Designing a nanobody against an ASCH domain-containing protein

The target is an ASCH domain-containing protein from Thermoplasmata: MRERSVPVNFTVESLEKPLGERRVKATIRSRGYIRKHGLKPGEKIEVKYRRKRVGFAVIIKVRRMSYDDLYNPEVFQKAGFTSADELIKVVKGFFSWQWRRIKAGKQKMYFIEFRWI

The starting nanobody, numbered sequentially along its chain: QVQLVESGGGSVQPGGSLRLSCVVSGYRVSALSWGWFRQVPGKGLEWVSGINPIDGDTYYADSVKGRFTISQDNAKNTVYLQMNSLKPEDTAMYYCAAVAFRLTSLRLTYYWGKGTQVTVSS

The two are predicted to dock like this:
């Protein structure tokens, strides 16, 4: 079995410190992203900040999530943010064309939890 | 400054095809989230299609799904909308739009083209 790691890049400036401190435990991505990169529980990922390696982690869960889940402290805190408002701005920015459908419950996002190694 | 210029509009009979182009200057096409919008005179602006640069996935309004295809060509700094099986209801002014997400301020900035007319009629 080949050893491999899928790069997962973070770009939001406020995440630099939480990433370096290993406090980020999850990321939110689209279905297309997950399928394109084969992201599933057990996969090793290379966590990057603005294309520079922070470290390695293993995906432990991948689950569908809705707009309302963005208000859950477990969600926004694991994603490395201090409030739902901060997480919502980031998600809206990265999912800008899908945002209306996400708010209406017509499109799901995916919560990818990982453990640092 | 970012400028978006649409082209490829025109008149076509029902069932025909057109390919719209949006040439970008002042920014790399791969660095922006892209969309197409359309407007029938006297009606509101309707979102048609989009590409998100993070996942590279394409998205479509239900009214055009299966008939329209959005794509980008980074070498030509151009975004396309391939429109097939055109219907009279697709008659509208089509606008290319781009969204820049500022990663420090978390603000969205929208850029719009001037539009290109598509007319579908017998």
């Amino acid at each position: 079995m080949r050893e491999r790691s899928v790069p997962v890049n973070f770009t939001v400036e406020s995440l630099e410190k939480p990433l370096g401190e290993r406090r980020v435990k999850a990321t939110i991505r689209s279905r297309g992203y997950i399928r394109k990169h084969g992201l599933k529980p057990g996969e090793k990922i290379e966590v990057k900040y603005r294309r520079k390696r922070v470290g390695f982690a293993v995906i432990i869960k991948v689950r569908r999530m809705s707009y309302d889940d963005l208000y859950n402290p477990e969600v926004f805190q694991k994603a490395g943010f201090t409030s739902a408002d901060e997480l919502i701005k980031v998600v809206k920015g990265f999912f800008s064309w899908q945002w209306r459908r996400i708010k209406a419950g017509k499109q799901k996002m995916y919560f990818i939890e990982f453990r640092w190694i | 400054q970012v400028q978006l210029v649409e082209s490829g509009g025109g008149s076509v009979q029902p069932g025909g095809s057109l390919r719209l182009s949006c040439v970008v200057s002042g920014y790399r096409v791969s660095a922006l989230s892209w969309g197409w919008f359309r407007q029938v005179p006297g009606k509101g602006l309707e979102w048609v299609s989009g590409i998100n640069p993070i996942d590279g996935d394409t998205y479509y309004a239900d009214s055009v799904k299966g008939r329209f295809t959005i794509s980008q060509d980074n070498a030509k700094n151009t975004v396309y909308l391939q429109m097939n099986s055109l219907k009279p209801e697709d008659t509208a002014m089509y606008y290319c739009a781009a969204v820049a997400f500022r990663l420090t301020s978390l603000r969205l900035t929208y850029y719009w083209g001037k539009g290109t007319q598509v007319t579908v009629s017998s």

All structures and binding outcomes here are computed predictions, with no measured affinities behind them.

1. What happens with F101->I, in the nanobody's CDR3 loop? Result: The candidate is predicted to bind more weakly than the starting design, which remains the current lead. The binder's F101 lies against target V90, G93 and F94, and with isoleucine there the nanobody cannot be placed reliably. A side chain that branches close to the backbone may fit this hydrophobic patch poorly.

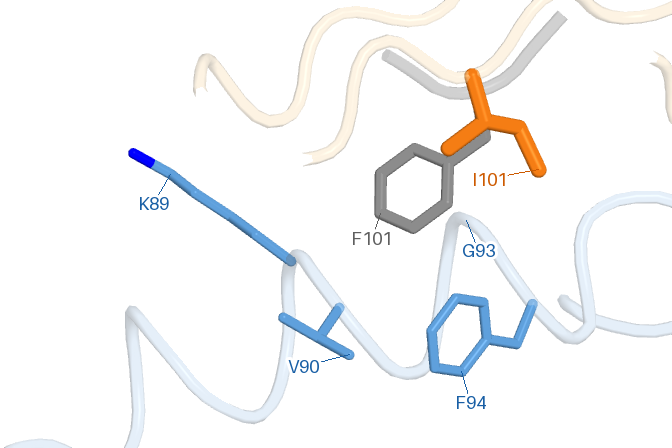
F101->I is shown with the old side chain in gray, the new one in orange, and target K89, V90, G93 and F94 in blue. Throughout, dashed lines are the polar contacts of just the one model drawn; a bond that most other predictions lack is treated as absent in the text.

2. How does S33->L, in CDR1, compare? Result: It scores below the current lead. The binder's S33 hydrogen-bonds to target S96 and W97 and rests against W97, while the leucine candidate has no dependable binding mode. Leucine's side chain cannot form hydrogen bonds, which suggests that this site needs a suitably placed polar group.

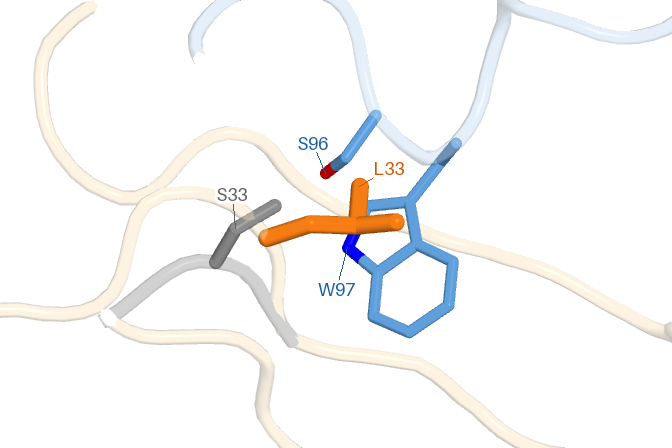
S33->L is overlaid on the earlier pose beside target S96 and W97.

3. What about S33->V/G35->S/V99->I/L108->H, spanning CDR1 and CDR3? Result: The modelled interaction gets weaker. In the current lead, binder S33, V99 and, marginally, G35 all meet target W97, while binder L108 leans on target K92. The candidate's position is uncertain. Crowding around the tryptophan is a plausible cause, but no single edit can be blamed.

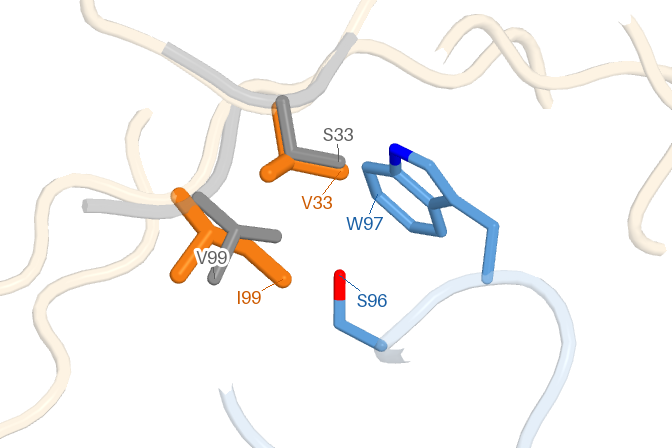
S33->V and V99->I are superimposed on the earlier pose with target S96 and W97.

4. How does the nanobody fare with W34->R/D57->R/A97->M/L103->N, across all three CDRs? Result: It is expected to be a weaker binder. Before the edits, the backbone of binder W34 hydrogen-bonds to target W97, and binder L103 covers target T11 and F94. Binder D57 and A97 only graze the target. No convincing complex emerges afterward, perhaps because asparagine is too polar for leucine's site or because the other edits disturb the loops.

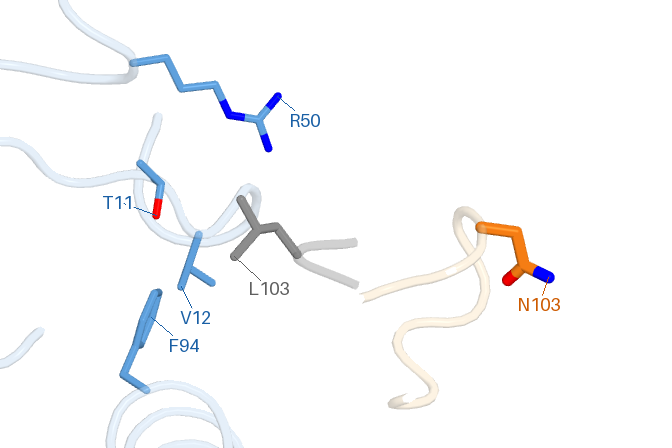
L103->N is laid over the earlier pose near target T11, V12, R50 and F94.

5. What does L106->Y do in CDR3? Result: Predicted binding is weaker than for the current lead. The binder's L106 nestles against target K89 and V90, and the tyrosine version finds no well-defined placement. Leucine suits valine and the hydrocarbon stem of lysine, whereas a longer, rigid ring may be hard to accommodate.

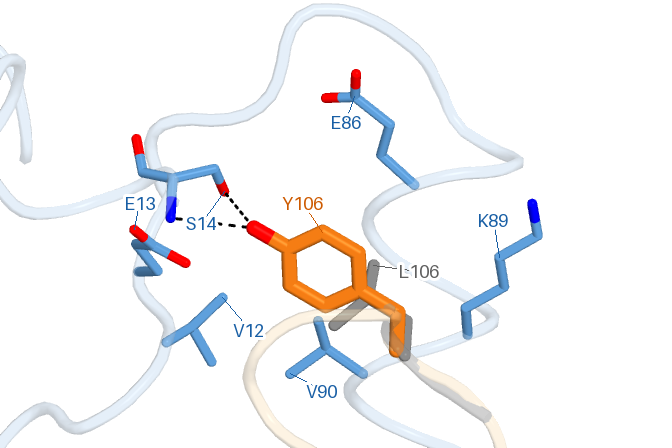
L106->Y appears with target residues including E13, E86, K89 and V90.

6. What follows from placing aromatic rings in CDR1 and CDR3 with S33->W/L103->Y? Result: The candidate scores below the current lead. The edits replace a serine bonded to target S96 and W97 and a leucine touching target T11 and F94. Either ring could be too bulky, although the new complex is too uncertain to show where they would sit.

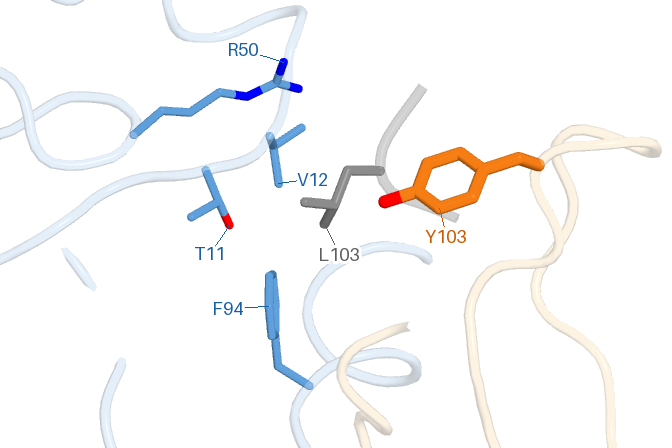
L103->Y is overlaid on the earlier pose among target T11, V12, R50 and F94.

7. Where does S33->R/G35->L/I54->V/T104->S, with edits in every CDR, leave the design? Result: It is predicted to bind more weakly. In the current lead, binder S33 and G35 lie by target W97, binder I54 meets target F94, and binder T104 meets target E13. The candidate's contacts cannot be read reliably. Arginine and leucine might take up room that the tryptophan needs, but their effects cannot be separated from those of the other edits.

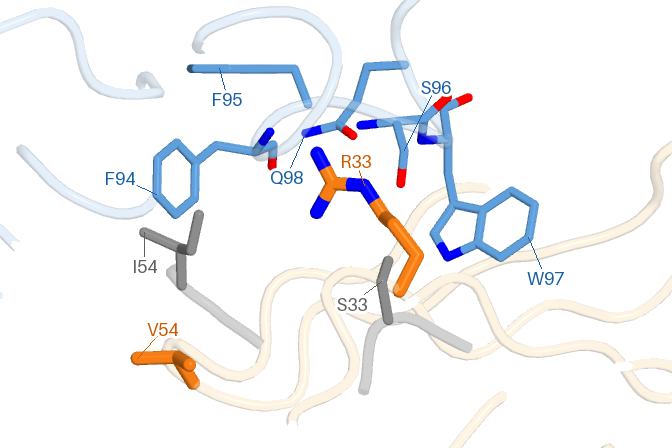
S33->R and I54->V are set on the earlier pose alongside target F94 through Q98.

8. What is the effect of N52->L, in CDR2? Result: The modelled interaction weakens. The binder's N52 hydrogen-bonds to the backbone of target F94, and the leucine candidate has no settled orientation. Since the two side chains are similar in size, loss of the polar amide is a reasonable explanation.

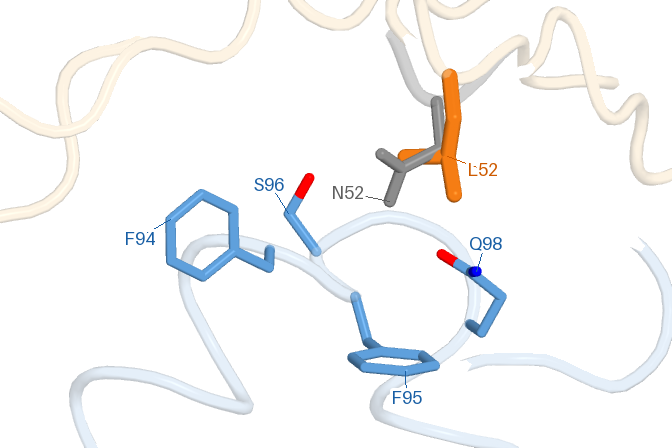
N52->L is superimposed on the earlier pose near target F94, F95, S96 and Q98.

9. How does T104->R, in CDR3, turn out? Result: The candidate is predicted to bind more tightly and becomes the current lead. Both threonine and arginine rest against target E13. A positive charge beside this glutamate may help, but no salt bridge is seen, so the contacts alone do not explain the gain.

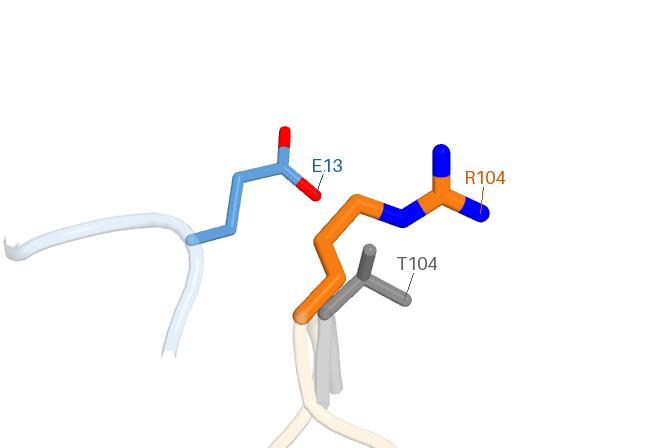
T104->R is shown next to target E13.

10. With R104 carried forward, what comes of G35->K/N52->D, in CDR1 and CDR2? Result: This candidate scores far below the current lead. In that design, binder G35 just brushes target W97, and binder N52 now only skims target F94 and F95. The edited nanobody has no trustworthy placement. Burying charges beside these aromatic residues could be costly, so a light contact need not mean that a position is free to change.

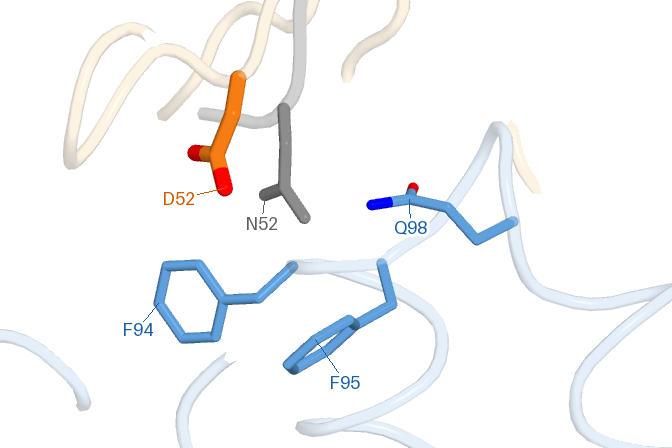
N52->D is laid over the earlier pose with target F94, F95 and Q98.

11. What if CDR2 and CDR3 receive D55->E/F101->I/L103->Q/R104->V? Result: The modelled interaction gets much weaker. In the current lead, binder D55 hydrogen-bonds to target S30, and binder F101 spans target K89, V90, G93 and F94. Binder L103 touches target T11, V12 and F94 and bonds backbone to backbone with target E13, which binder R104 also contacts. No clear arrangement replaces this one. F101->I scores lower by itself and may contribute, but its share here is unknown.

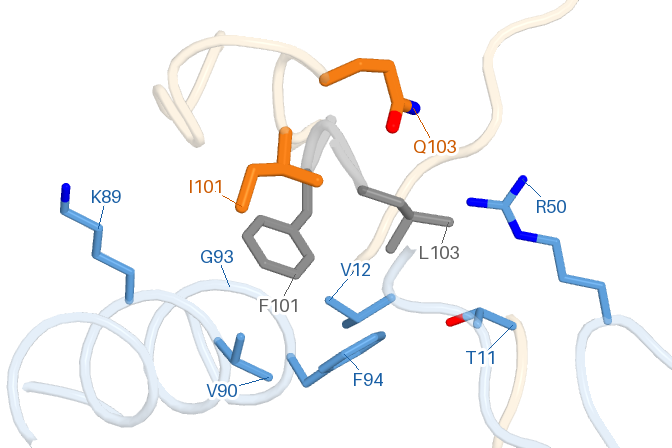
L103->Q and F101->I are overlaid on the earlier pose with target residues including T11, V12, V90 and F94.

12. How does D57->A/F101->L/L106->P/L108->P, in the same loops, perform? Result: It is expected to be a much weaker binder. The binder's D57 now has hydrogen bonds to target S30 and the G32 backbone, plus a salt bridge to target K36, none of which alanine's side chain can make. Binder F101, L106 and L108 line the target helix from K89 to F94. The candidate cannot be positioned with confidence, and both the lost carboxylate and distortion of CDR3 by proline are possible causes.

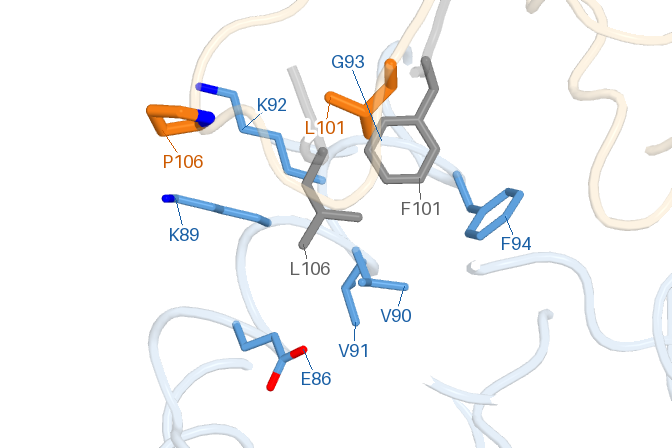
F101->L and L106->P are set on the earlier pose beside target E86 and K89 through F94.

13. What does the single CDR3 edit L106->T bring? Result: The nanobody is predicted to bind far more weakly. Leucine's contacts with target K89 and V90 give way to an ill-defined complex. Threonine is shorter and more polar, and together with the tyrosine result this suggests that both size and hydrophobicity matter here.

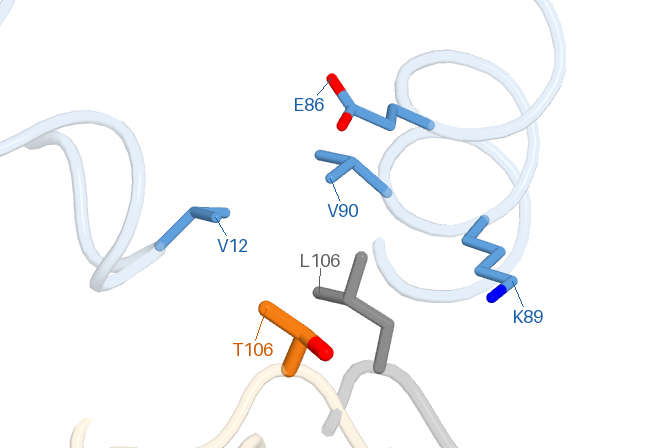
L106->T appears with target V12, E86, K89 and V90.

14. And what about L108->I, a little further along CDR3? Result: It scores above the current lead and takes its place, with R104 retained. Leucine contacts target K92, while isoleucine keeps that contact and also reaches target G93. Its different branching probably fits the helix surface more closely where glycine leaves room.

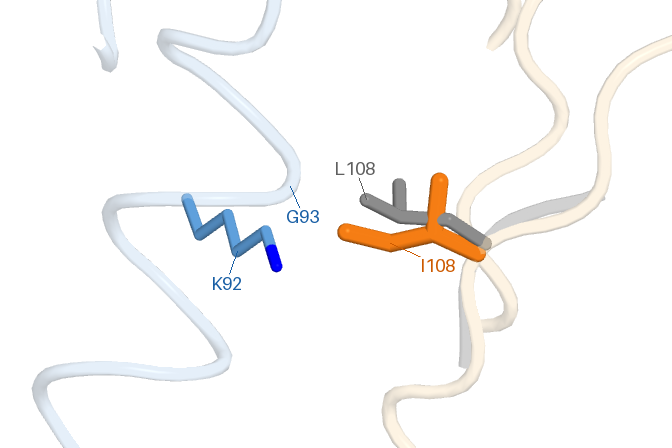
L108->I is shown beside target K92 and G93.

15. What happens when W34->M/I54->H/F101->L/R102->N alters all three CDRs? Result: The modelled interaction gets stronger, and all four edits pass into the current lead. Binder M34 keeps the backbone hydrogen bond to target W97. Binder H54 stays against target F94 and adds packing and a hydrogen bond with target R29. Binder L101 holds on to target G93 and F94 but gives up K89 and V90, and binder position 102 has no lasting contact before or after. Elsewhere, binder L106 gains target E86, and binder L103 loses target F94. Histidine's ability both to pack and to hydrogen-bond may contribute, but no candidate tests it alone.

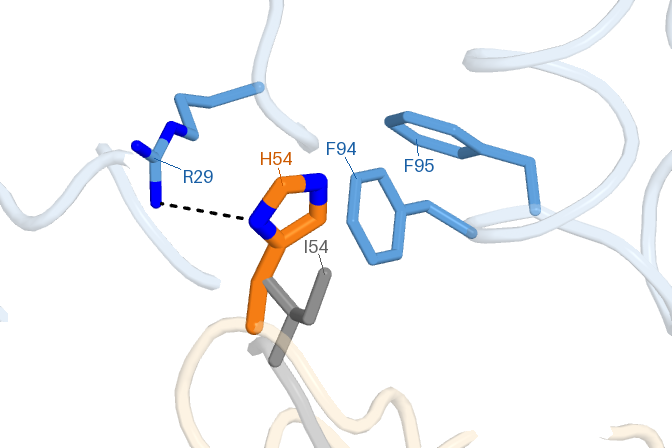
I54->H appears with target R29, F94 and F95.

16. How does the CDR3 pair L103->I/L106->Q compare? Result: It scores far below the current lead. Binder L103 lies on target T11 and V12 and shares a backbone hydrogen bond with target E13, while binder L106 meets target E86, K89 and V90. The candidate's binding mode is unresolved. A polar glutamine at 106 may repeat the difficulty with threonine, though altered branching at 103 could matter too.

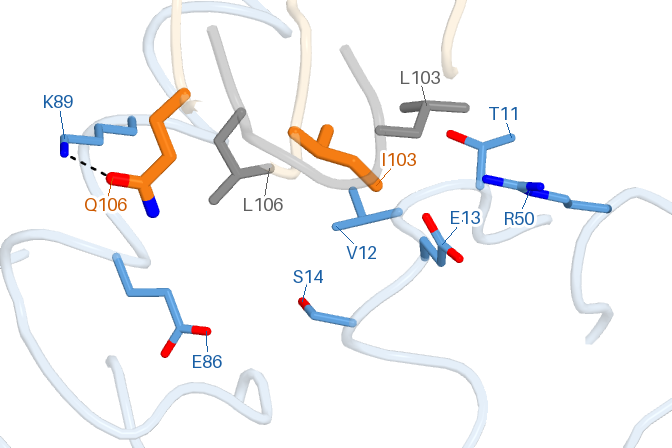
L103->I and L106->Q are shown with target residues including T11, V12, E13, E86 and K89.

17. What is the outcome of S33->D/P53->A, in CDR1 and CDR2? Result: The candidate is expected to be a stronger binder and becomes the current lead. By this stage, binder S33 hydrogen-bonds to the backbone of target G93. Aspartate instead bonds to the side chain and backbone of target S96 and sits against S96 and W97. Binder A53 gives up proline's contact with target F94. The backbone of binder I51 regains a hydrogen bond to target W97, while binder D57 loses its bond to target S30. A short hydrogen-bond acceptor seems well suited to position 33, although removing the proline may also let CDR2 adjust.

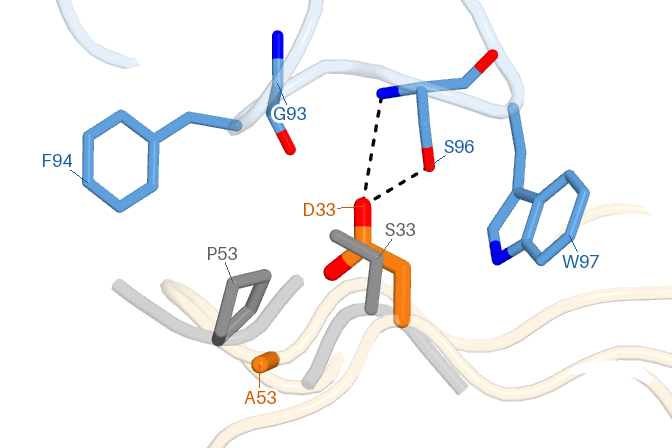
S33->D and P53->A appear with target G93, F94, S96 and W97.

18. What does G50->D, in CDR2, do? Result: The candidate is predicted to bind more weakly, so the current lead stands. Glycine hardly reaches target W97, whereas aspartate presses against it, hydrogen-bonds to target Q98 and forms a salt bridge with target R101. Binder W47 shifts from target W97 to R101, and binder N52 gains a bond to the target F94 backbone. A backbone hydrogen bond to target W97 passes from binder M34 to D33, which loses its bond to the target S96 side chain. The rearrangement around the tryptophan may cost more than the new polar contacts return.

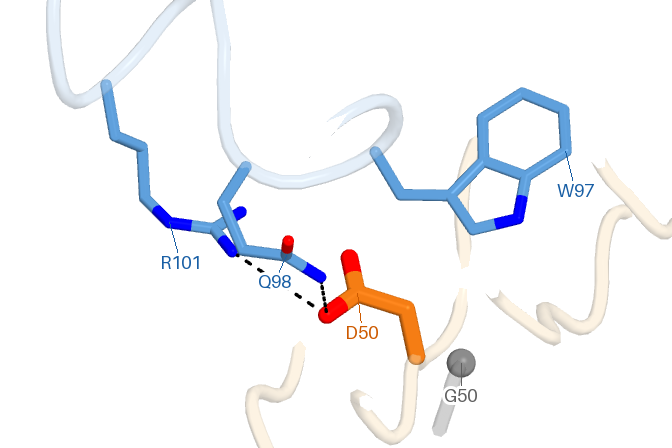
G50->D is shown with target W97, Q98 and R101.

The best design overall is candidate 17, which carries S33->D/W34->M/P53->A/I54->H/F101->L/R102->N/T104->R/L108->I. Its interface is modelled with confidence, and it is predicted to bind far more tightly than the starting nanobody.

Its sequence is: QVQLVESGGGSVQPGGSLRLSCVVSGYRVSALDMGWFRQVPGKGLEWVSGINAHDGDTYYADSVKGRFTISQDNAKNTVYLQMNSLKPEDTAMYYCAAVALNLRSLRITYYWGKGTQVTVSS

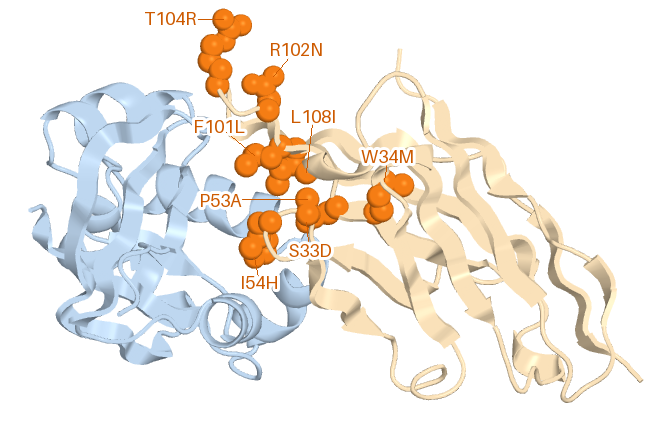
The whole final complex shows the target in pale blue, the binder in pale orange, and side chains that differ from the start as orange spheres.

The predictions favor a binder that encloses target W97 without crowding it. Binder F37, W47 and V99 supply hydrophobic walls, and the backbones of binder M34 and I51 supply hydrogen bonds. Binder position 33 does best with a short polar side chain that reaches target S96, and positions 35 and 50 are best left as glycine. Nearby, the favored design has binder H54 against target F94, with hydrogen bonds from binder D55 to target S30 and from binder Y59 to target Q98.

Along the target helix from E86 to F94, the predictions favor medium-sized aliphatic side chains of particular shapes: leucine at binder position 106, isoleucine at 108, and leucine or phenylalanine rather than isoleucine at 101. Beside target T11 through E13, they favor leucine at binder position 103 and arginine at 104, although 103 is only ever edited together with other positions.

The predictions argue against bulky or hydrophobic residues at binder position 33, leucine at 52, and aromatic or polar residues at 106. On evidence from combined edits only, they also disfavor proline in the part of CDR3 that faces the helix. Even a new salt bridge appears to be a poor trade if it disturbs the fit around target W97.